Designing an antibody Fv against microsporidian ribosomal protein L35Ae

Target, ribosomal protein L35Ae from Microsporidia: MQEALQNTTIPAVFVSHKRGLDVIHPERALLRINNVNNKETASKYIKNAVLFIYTNKKGETIYNNGVITRVHGNKGVVRAKFERNLCPKAIGQVVLVKLYKLENCQL

Starting Fv, with heavy (HC) and light (LC) chains each numbered sequentially: VH: QVQLQQSGPELVKPGASVKISCKASGYTFIDHDISWVKQRPGEGPEWIGRIDLEDDEISSTGKFKDKATLTADKSSNTAYIHLSSLTSEDSAVYFCARNGNLDELDYWGQGTTLTVSS VL: DIQMTQSPASLSASVGEAVTITCRLSENVDGFLAWYQQKQGKSPQLLVYRASNLAEGVPSRFSGSGSGTQFSLKINSLQPEDFGTYYCQHHHNFPLTFGGGTKLEIK

Predicted structure:
Amino acid sequence: MQEALQNTTIPAVFVSHKRGLDVIHPERALLRINNVNNKETASKYIKNAVLFIYTNKKGETIYNNGVITRVHGNKGVVRAKFERNLCPKAIGQVVLVKLYKLENCQL
Amino acid sequence: QVQLQQSGPELVKPGASVKISCKASGYTFIDHDISWVKQRPGEGPEWIGRIDLEDDEISSTGKFKDKATLTADKSSNTAYIHLSSLTSEDSAVYFCARNGNLDELDYWGQGTTLTVSS
Amino acid sequence: DIQMTQSPASLSASVGEAVTITCRLSENVDGFLAWYQQKQGKSPQLLVYRASNLAEGVPSRFSGSGSGTQFSLKINSLQPEDFGTYYCQHHHNFPLTFGGGTKLEIK
Repeated sequence: MQEALQNTTIPAVFVSHKRGLDVIHPERALLRINNVNNKETASKYIKNAVLFIYTNKKGETIYNNGVITRVHGNKGVVRAKFERNLCPKAIGQVVLVKLYKLENCQL
Repeated sequence: QVQLQQSGPELVKPGASVKISCKASGYTFIDHDISWVKQRPGEGPEWIGRIDLEDDEISSTGKFKDKATLTADKSSNTAYIHLSSLTSEDSAVYFCARNGNLDELDYWGQGTTLTVSS
Repeated sequence: DIQMTQSPASLSASVGEAVTITCRLSENVDGFLAWYQQKQGKSPQLLVYRASNLAEGVPSRFSGSGSGTQFSLKINSLQPEDFGTYYCQHHHNFPLTFGGGTKLEIK
């Protein structure tokens, strides 16, 4: 699993949740993809699947799937939407960007 | 199926204020920014600004920063532009438009004609 | 703000002809340039985004091209419904700006 994911994914960092004035959107996140620093490069990852792997309080490994939805600004940041909420403690942790578009891949 | 429905025409006096609405349907409202565009008769469009409906961040063309205030009501899927201290230069058609995933303006409202007459 | 210059300002052509409209920018926009068609009394409609991508439902006789600071919209085999005004717009970063327009009239 880990070796296969390393061969088919690109690391990104969970930078922050997206939040409005009255509401935090805990399933929405800003990601910084490794070596992506402009809008042109970031745009190539729109619709790519993403994966956040963590261990829950029971010691179980959880696979939280998501998708890159759009670019954020022009410095290479992207927005993603996940199936499960992201814990604020996950800020700074690694999210795996899959090399396949979600619309072209059945999980 | 994406639709942006704007409020009706406005006739106002100089110095007044006006609020134009743009109701979105056919998609998840917070997934896309809403932009506002001004077009005077016989002229090309001018981008006024946009509101990011996820974090309520506003970006505007500098000349409109003191003229236009962008807001939204997420419970009603409605964006608003508030135009203040109106002059005849503000007479135009005002459009709302949805930003696509790369900030292209992919769907447009029908436009709202504002006439400022003395 | 990125200044945008369209040429020609107006153009007359016959049904069945091909036309090309150009847009020159003051700065590189990394290919983030859109084209819109506006018929009199109507809202603009997106034709092309990111220089060469056709928007959904746009006929294949429309094509966009260009890079750097110069972009073109080509319409092959003009149809009666293609007459109107065309605008370029960059969508690289805020503020977004439009070109001055090209009026395409029947000859």

All structures and binding outcomes here were predicted by computer, not measured.

The first step, LC H91→R/N93→D, came out behind the starting template in the prediction. LC H91 had made a backbone hydrogen bond to target K39, and LC N93 had rested against target N74. The variant could not be placed reliably, so its contacts offered no explanation, and both edits were dropped.

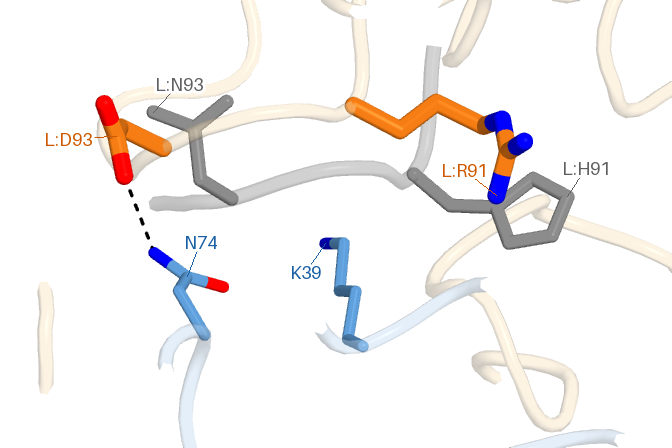
LC H91→R/N93→D near target K39 and N74, with old side chains in gray, new ones in orange and target residues in blue. In every panel, a dashed line is a polar contact in that particular model; some don't hold up in repeat predictions, and the text doesn't count them.

HC L102→S came out far behind in the prediction. This CDR-H3 leucine had lain against target S43, I46 and V71 and made a backbone hydrogen bond to K39. Serine yielded no dependable model of the complex; being small and polar, it probably could not replace the leucine's hydrophobic contact.

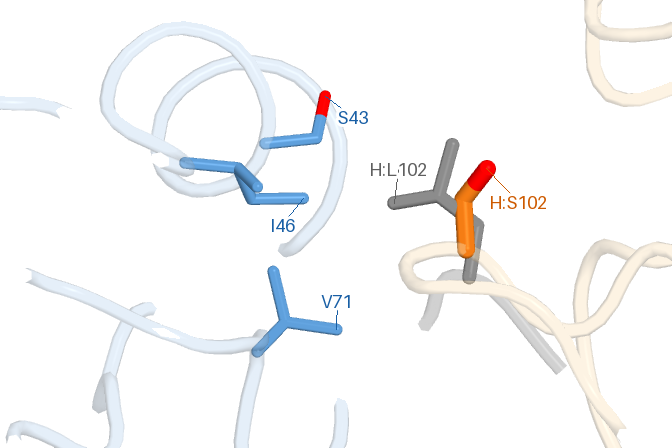
HC L102→S with target S43, I46 and V71.

With HC D31→Y, the design came out ahead in the prediction and became the template. The CDR-H1 aspartate had formed a salt bridge with target R28 and a backbone hydrogen bond to R70, whereas tyrosine packed against target T69. The Fv shifted, bringing HC N101 onto target I46 and moving HC R50 away from the like-charged target R79. Aromatic packing and reduced repulsion may together have outweighed the lost salt bridge.

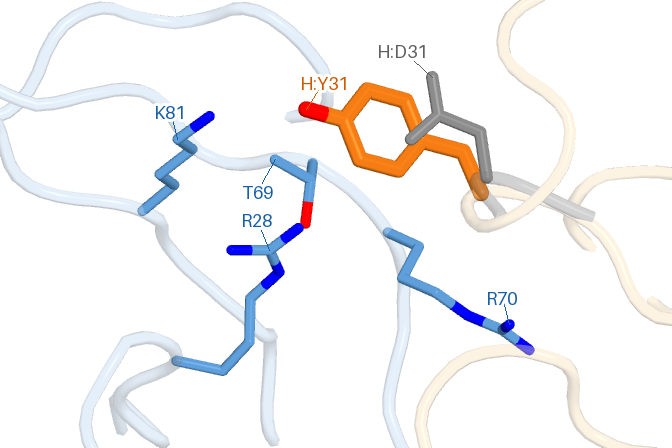
HC D31→Y with target R28, T69, R70 and K81, the old binder overlaid on the new pose.

Next door, HC H32→W came out ahead in the prediction and was carried forward. Histidine had only grazed target R70, and tryptophan grazed both R70 and L107. Elsewhere, HC I30, D56 and K74 gained contacts with target H25, L21 and D22, respectively. The large ring may have helped seat the loop, although its own light contacts did little to explain the gain.

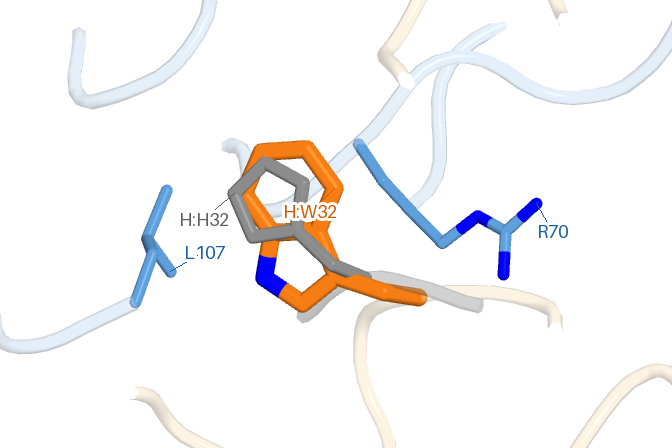
HC H32→W with target R70 and L107.

The prediction put HC L102→Y far behind the template. By now the leucine lay against target K39 and E40. Tyrosine kept the backbone hydrogen bond to K39 but leaned on target S43 and I46, and the Fv moved. HC T28 lost its hold on target Q106 and L107, and HC Y31 left T69. New contacts, including a salt bridge from HC D103 to target R70, evidently did not compensate. The ring was probably too bulky for the template's arrangement.

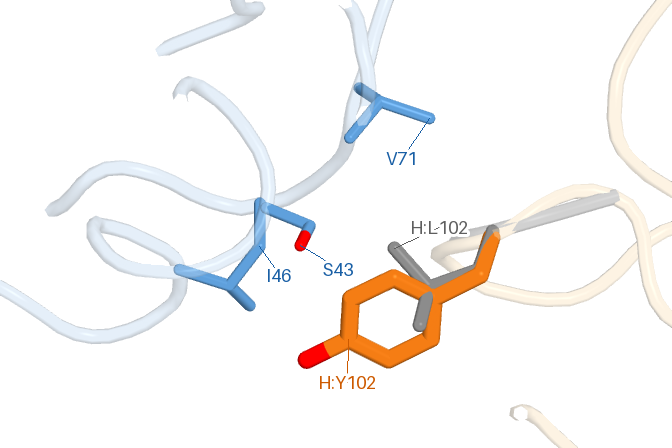
HC L102→Y with target S43, I46 and V71, the old binder overlaid on the new pose.

HC G26→Y/W32→F came out behind in the prediction. HC Y26 merely brushed target Q106, as the glycine had, while HC F32 packed against target L107. However, the contacts with target H25, L21 and D22 that had arrived with tryptophan disappeared. Either the smaller ring or the loss of a flexible glycine could have reseated CDR-H1, and neither edit was kept.

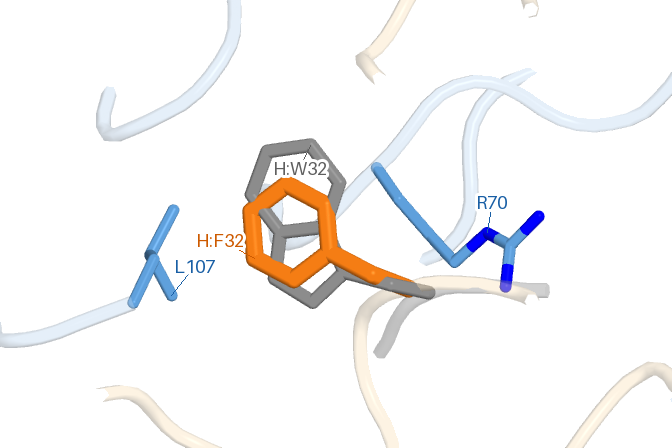
HC W32→F with target R70 and L107.

The step combining HC W32→D/LC N93→F came out far behind in the prediction. Where tryptophan had skimmed target R70 and L107, aspartate formed a salt bridge with R70, and LC F93 made fuller contact with target N74 than asparagine had. Yet the pose shifted, and HC T28 again let go of target Q106 and L107. Locally attractive contacts may have come at the expense of the wider fit, though the two edits could not be judged separately.

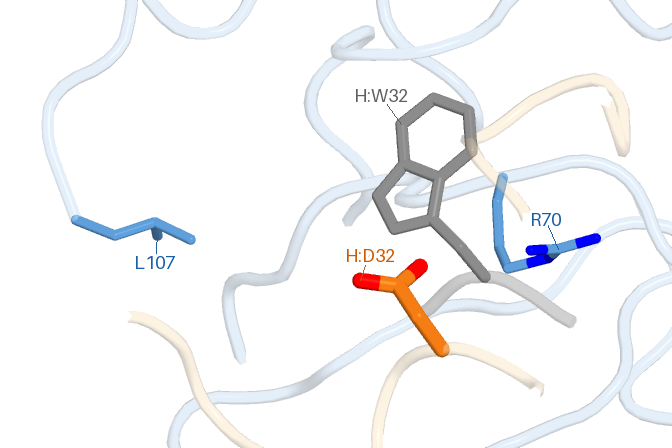
HC W32→D with target R70 and L107.

HC L102→Q came out behind in the prediction. Like tyrosine, glutamine kept the backbone hydrogen bond to target K39 but traded packing on K39 and E40 for S43 and I46. CDR-H1 moved off target T69, Q106 and L107 toward H25 and P26. Glutamine's milder penalty, compared with serine or tyrosine, suggested that a size near leucine's helped but did not replace its nonpolar character.

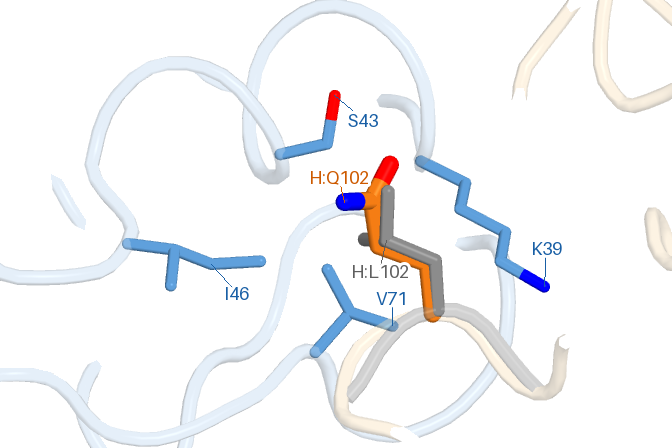
HC L102→Q with target K39, S43, I46 and V71, the old binder overlaid on the new pose.

For LC F32→Y/R50→Y, the design came out ahead in the prediction, and both edits entered the template. In CDR-L1, phenylalanine had packed on target K39; tyrosine covered K39 and E40 and hydrogen-bonded to the E40 backbone. In CDR-L2, LC Y50 kept the arginine's packing on E40 but gave up its salt bridge. The added hydrogen bond may have helped, as may removing a positive charge facing a largely basic target. Neither edit could be credited alone.

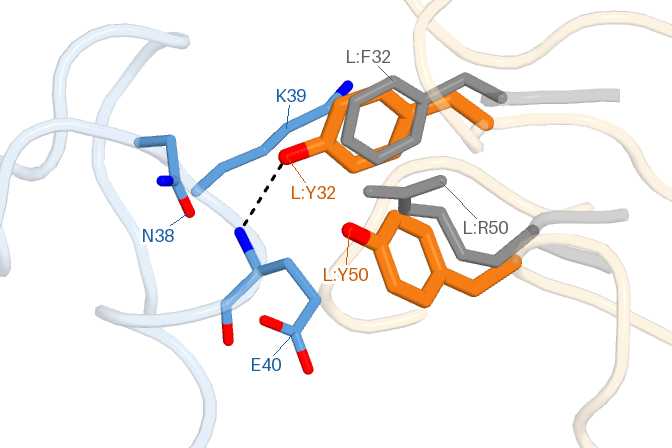
LC F32→Y/R50→Y with target N38, K39 and E40.

HC T28→R/Y31→D came out far behind in the prediction. The threonine had hydrogen-bonded to the backbone of target Q106 and packed on L107, whereas the new arginine sat near the like-charged target R28. HC D31 kept the backbone hydrogen bond to target R70 but lost tyrosine's packing on T69 and L107. HC W32, which had by now settled against L107, lost that contact too. Repulsion and lost packing probably both contributed, consistent with the earlier preference for tyrosine at HC 31.

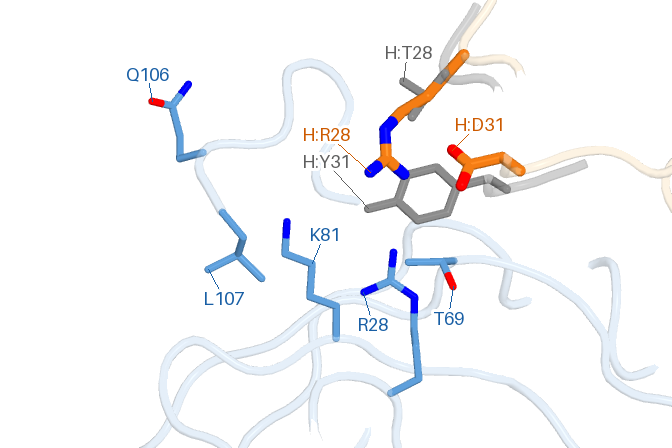
HC T28→R/Y31→D with target R28, T69, K81, Q106 and L107.

In CDR-H2, HC E54→Y came out far behind in the prediction. The glutamate had formed salt bridges with target R28 and R79 and a backbone hydrogen bond to H25. No trustworthy pose emerged for tyrosine. A neutral ring could not balance two arginines, so the lost charge was a likely cause.

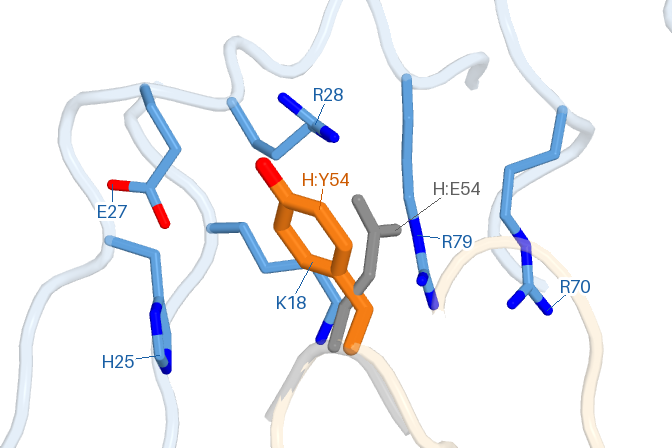
HC E54→Y with target K18, H25, E27, R28, R70 and R79, the variant overlaid on the template's pose.

The prediction also placed HC L102→D far behind. Leucine's packing on target K39 and E40 gave way to a complex too uncertain to interpret. Although K39 offered a positive charge, a short carboxylate would supply little nonpolar surface and might be repelled by E40. The template kept its leucine.

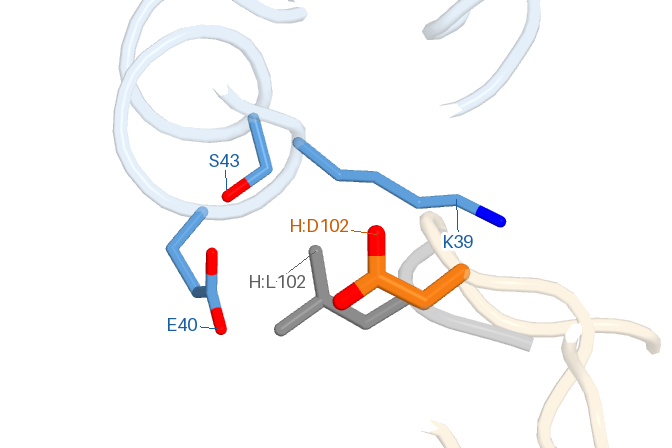
HC L102→D with target K39, E40 and S43.

HC N101→H/LC H92→D came out behind in the prediction. Both positions retained their contacts, HC 101 with target I46 and LC 92 through a backbone hydrogen bond to target K39. Elsewhere, HC Y31 and LC N93 gained hydrogen bonds to target K81 and N74, but HC T28 and Y31 lost L107, and HC T28 lost Q106. The cost seemed to fall on CDR-H1, though which edit caused it was unclear.

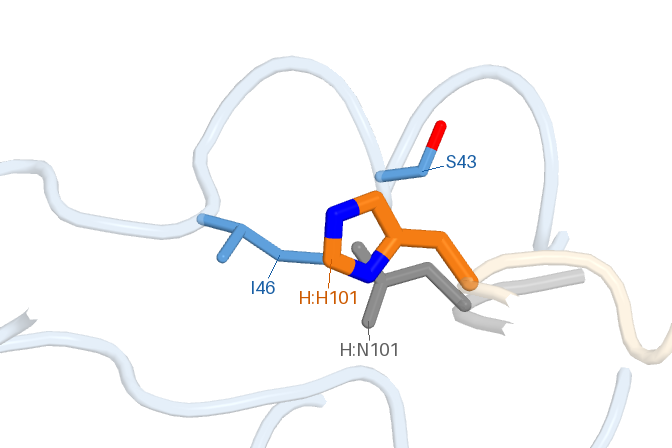
HC N101→H with target S43 and I46.

With HC E54→K/LC H91→Q, the design came out far behind in the prediction. The Fv adopted a different pose: HC K54 hydrogen-bonded to target N85 and the F82 backbone instead of pairing with R28 and R79, and LC Q91 switched its backbone hydrogen bond from target K39 to R70. Reversing the charge between two arginines plausibly drove the move, although the LC edit may have contributed.

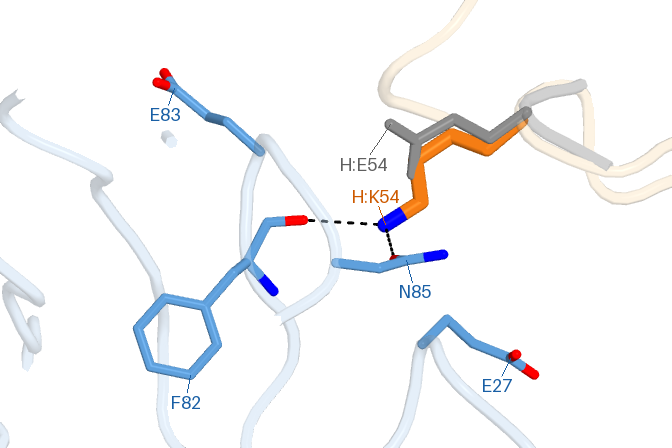
HC E54→K with target E27, F82, E83 and N85, the old binder overlaid on the new pose.

HC D52→L came out far behind in the prediction. This CDR-H2 aspartate had formed salt bridges with target R70 and R79, which leucine scarcely reached. A new backbone hydrogen bond from HC E54 to target R28 did not make up the difference. Since the two side chains are similar in size, the missing charge was the likely problem.

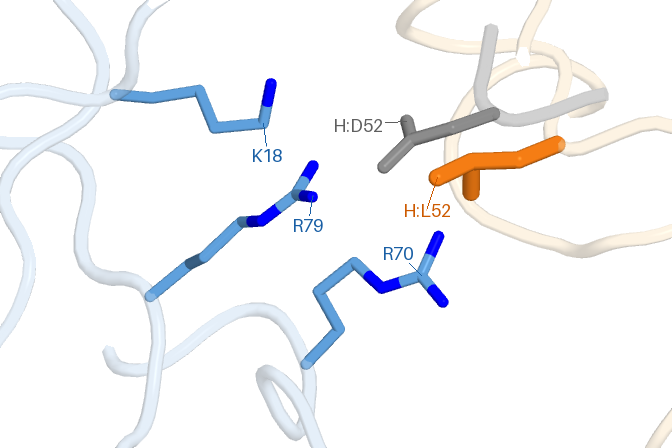
HC D52→L with target K18, R70 and R79.

The best design carried HC D31→Y/H32→W and LC F32→Y/R50→Y. It came out far ahead of the start in the prediction, with a confidently modelled interface.

Final Fv: VH: QVQLQQSGPELVKPGASVKISCKASGYTFIYWDISWVKQRPGEGPEWIGRIDLEDDEISSTGKFKDKATLTADKSSNTAYIHLSSLTSEDSAVYFCARNGNLDELDYWGQGTTLTVSS VL: DIQMTQSPASLSASVGEAVTITCRLSENVDGYLAWYQQKQGKSPQLLVYYASNLAEGVPSRFSGSGSGTQFSLKINSLQPEDFGTYYCQHHHNFPLTFGGGTKLEIK

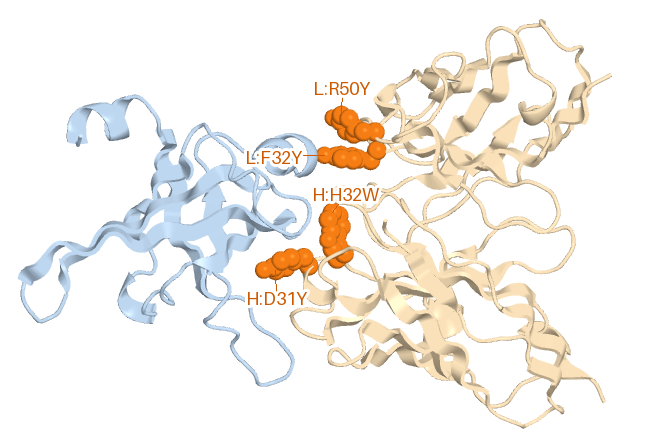
The final complex, with the target in pale blue, the binder in pale orange and the side chains changed from the start as orange spheres.

Overall, the predictions favored acids facing the target's basic cluster. HC D52 and E54, paired with target R28, R70 and R79, had the most direct support; HC D33, D55 and D103 added salt bridges to target R70, K18 and K39 but were never varied. Around target T69, Q106 and L107, the predictions favored aromatic HC Y31 and W32 alongside the small, polar HC T28. At target K39 and E40, they favored a medium-sized nonpolar leucine at HC 102 and the tyrosine pair at LC 32 and 50, with LC H91 and H92 retaining backbone hydrogen bonds to K39. They disfavored removing the tested CDR-H2 acids, making HC 102 polar or bulky, and accepting new salt bridges or hydrogen bonds at the price of CDR-H1's hold on the target's C-terminal end.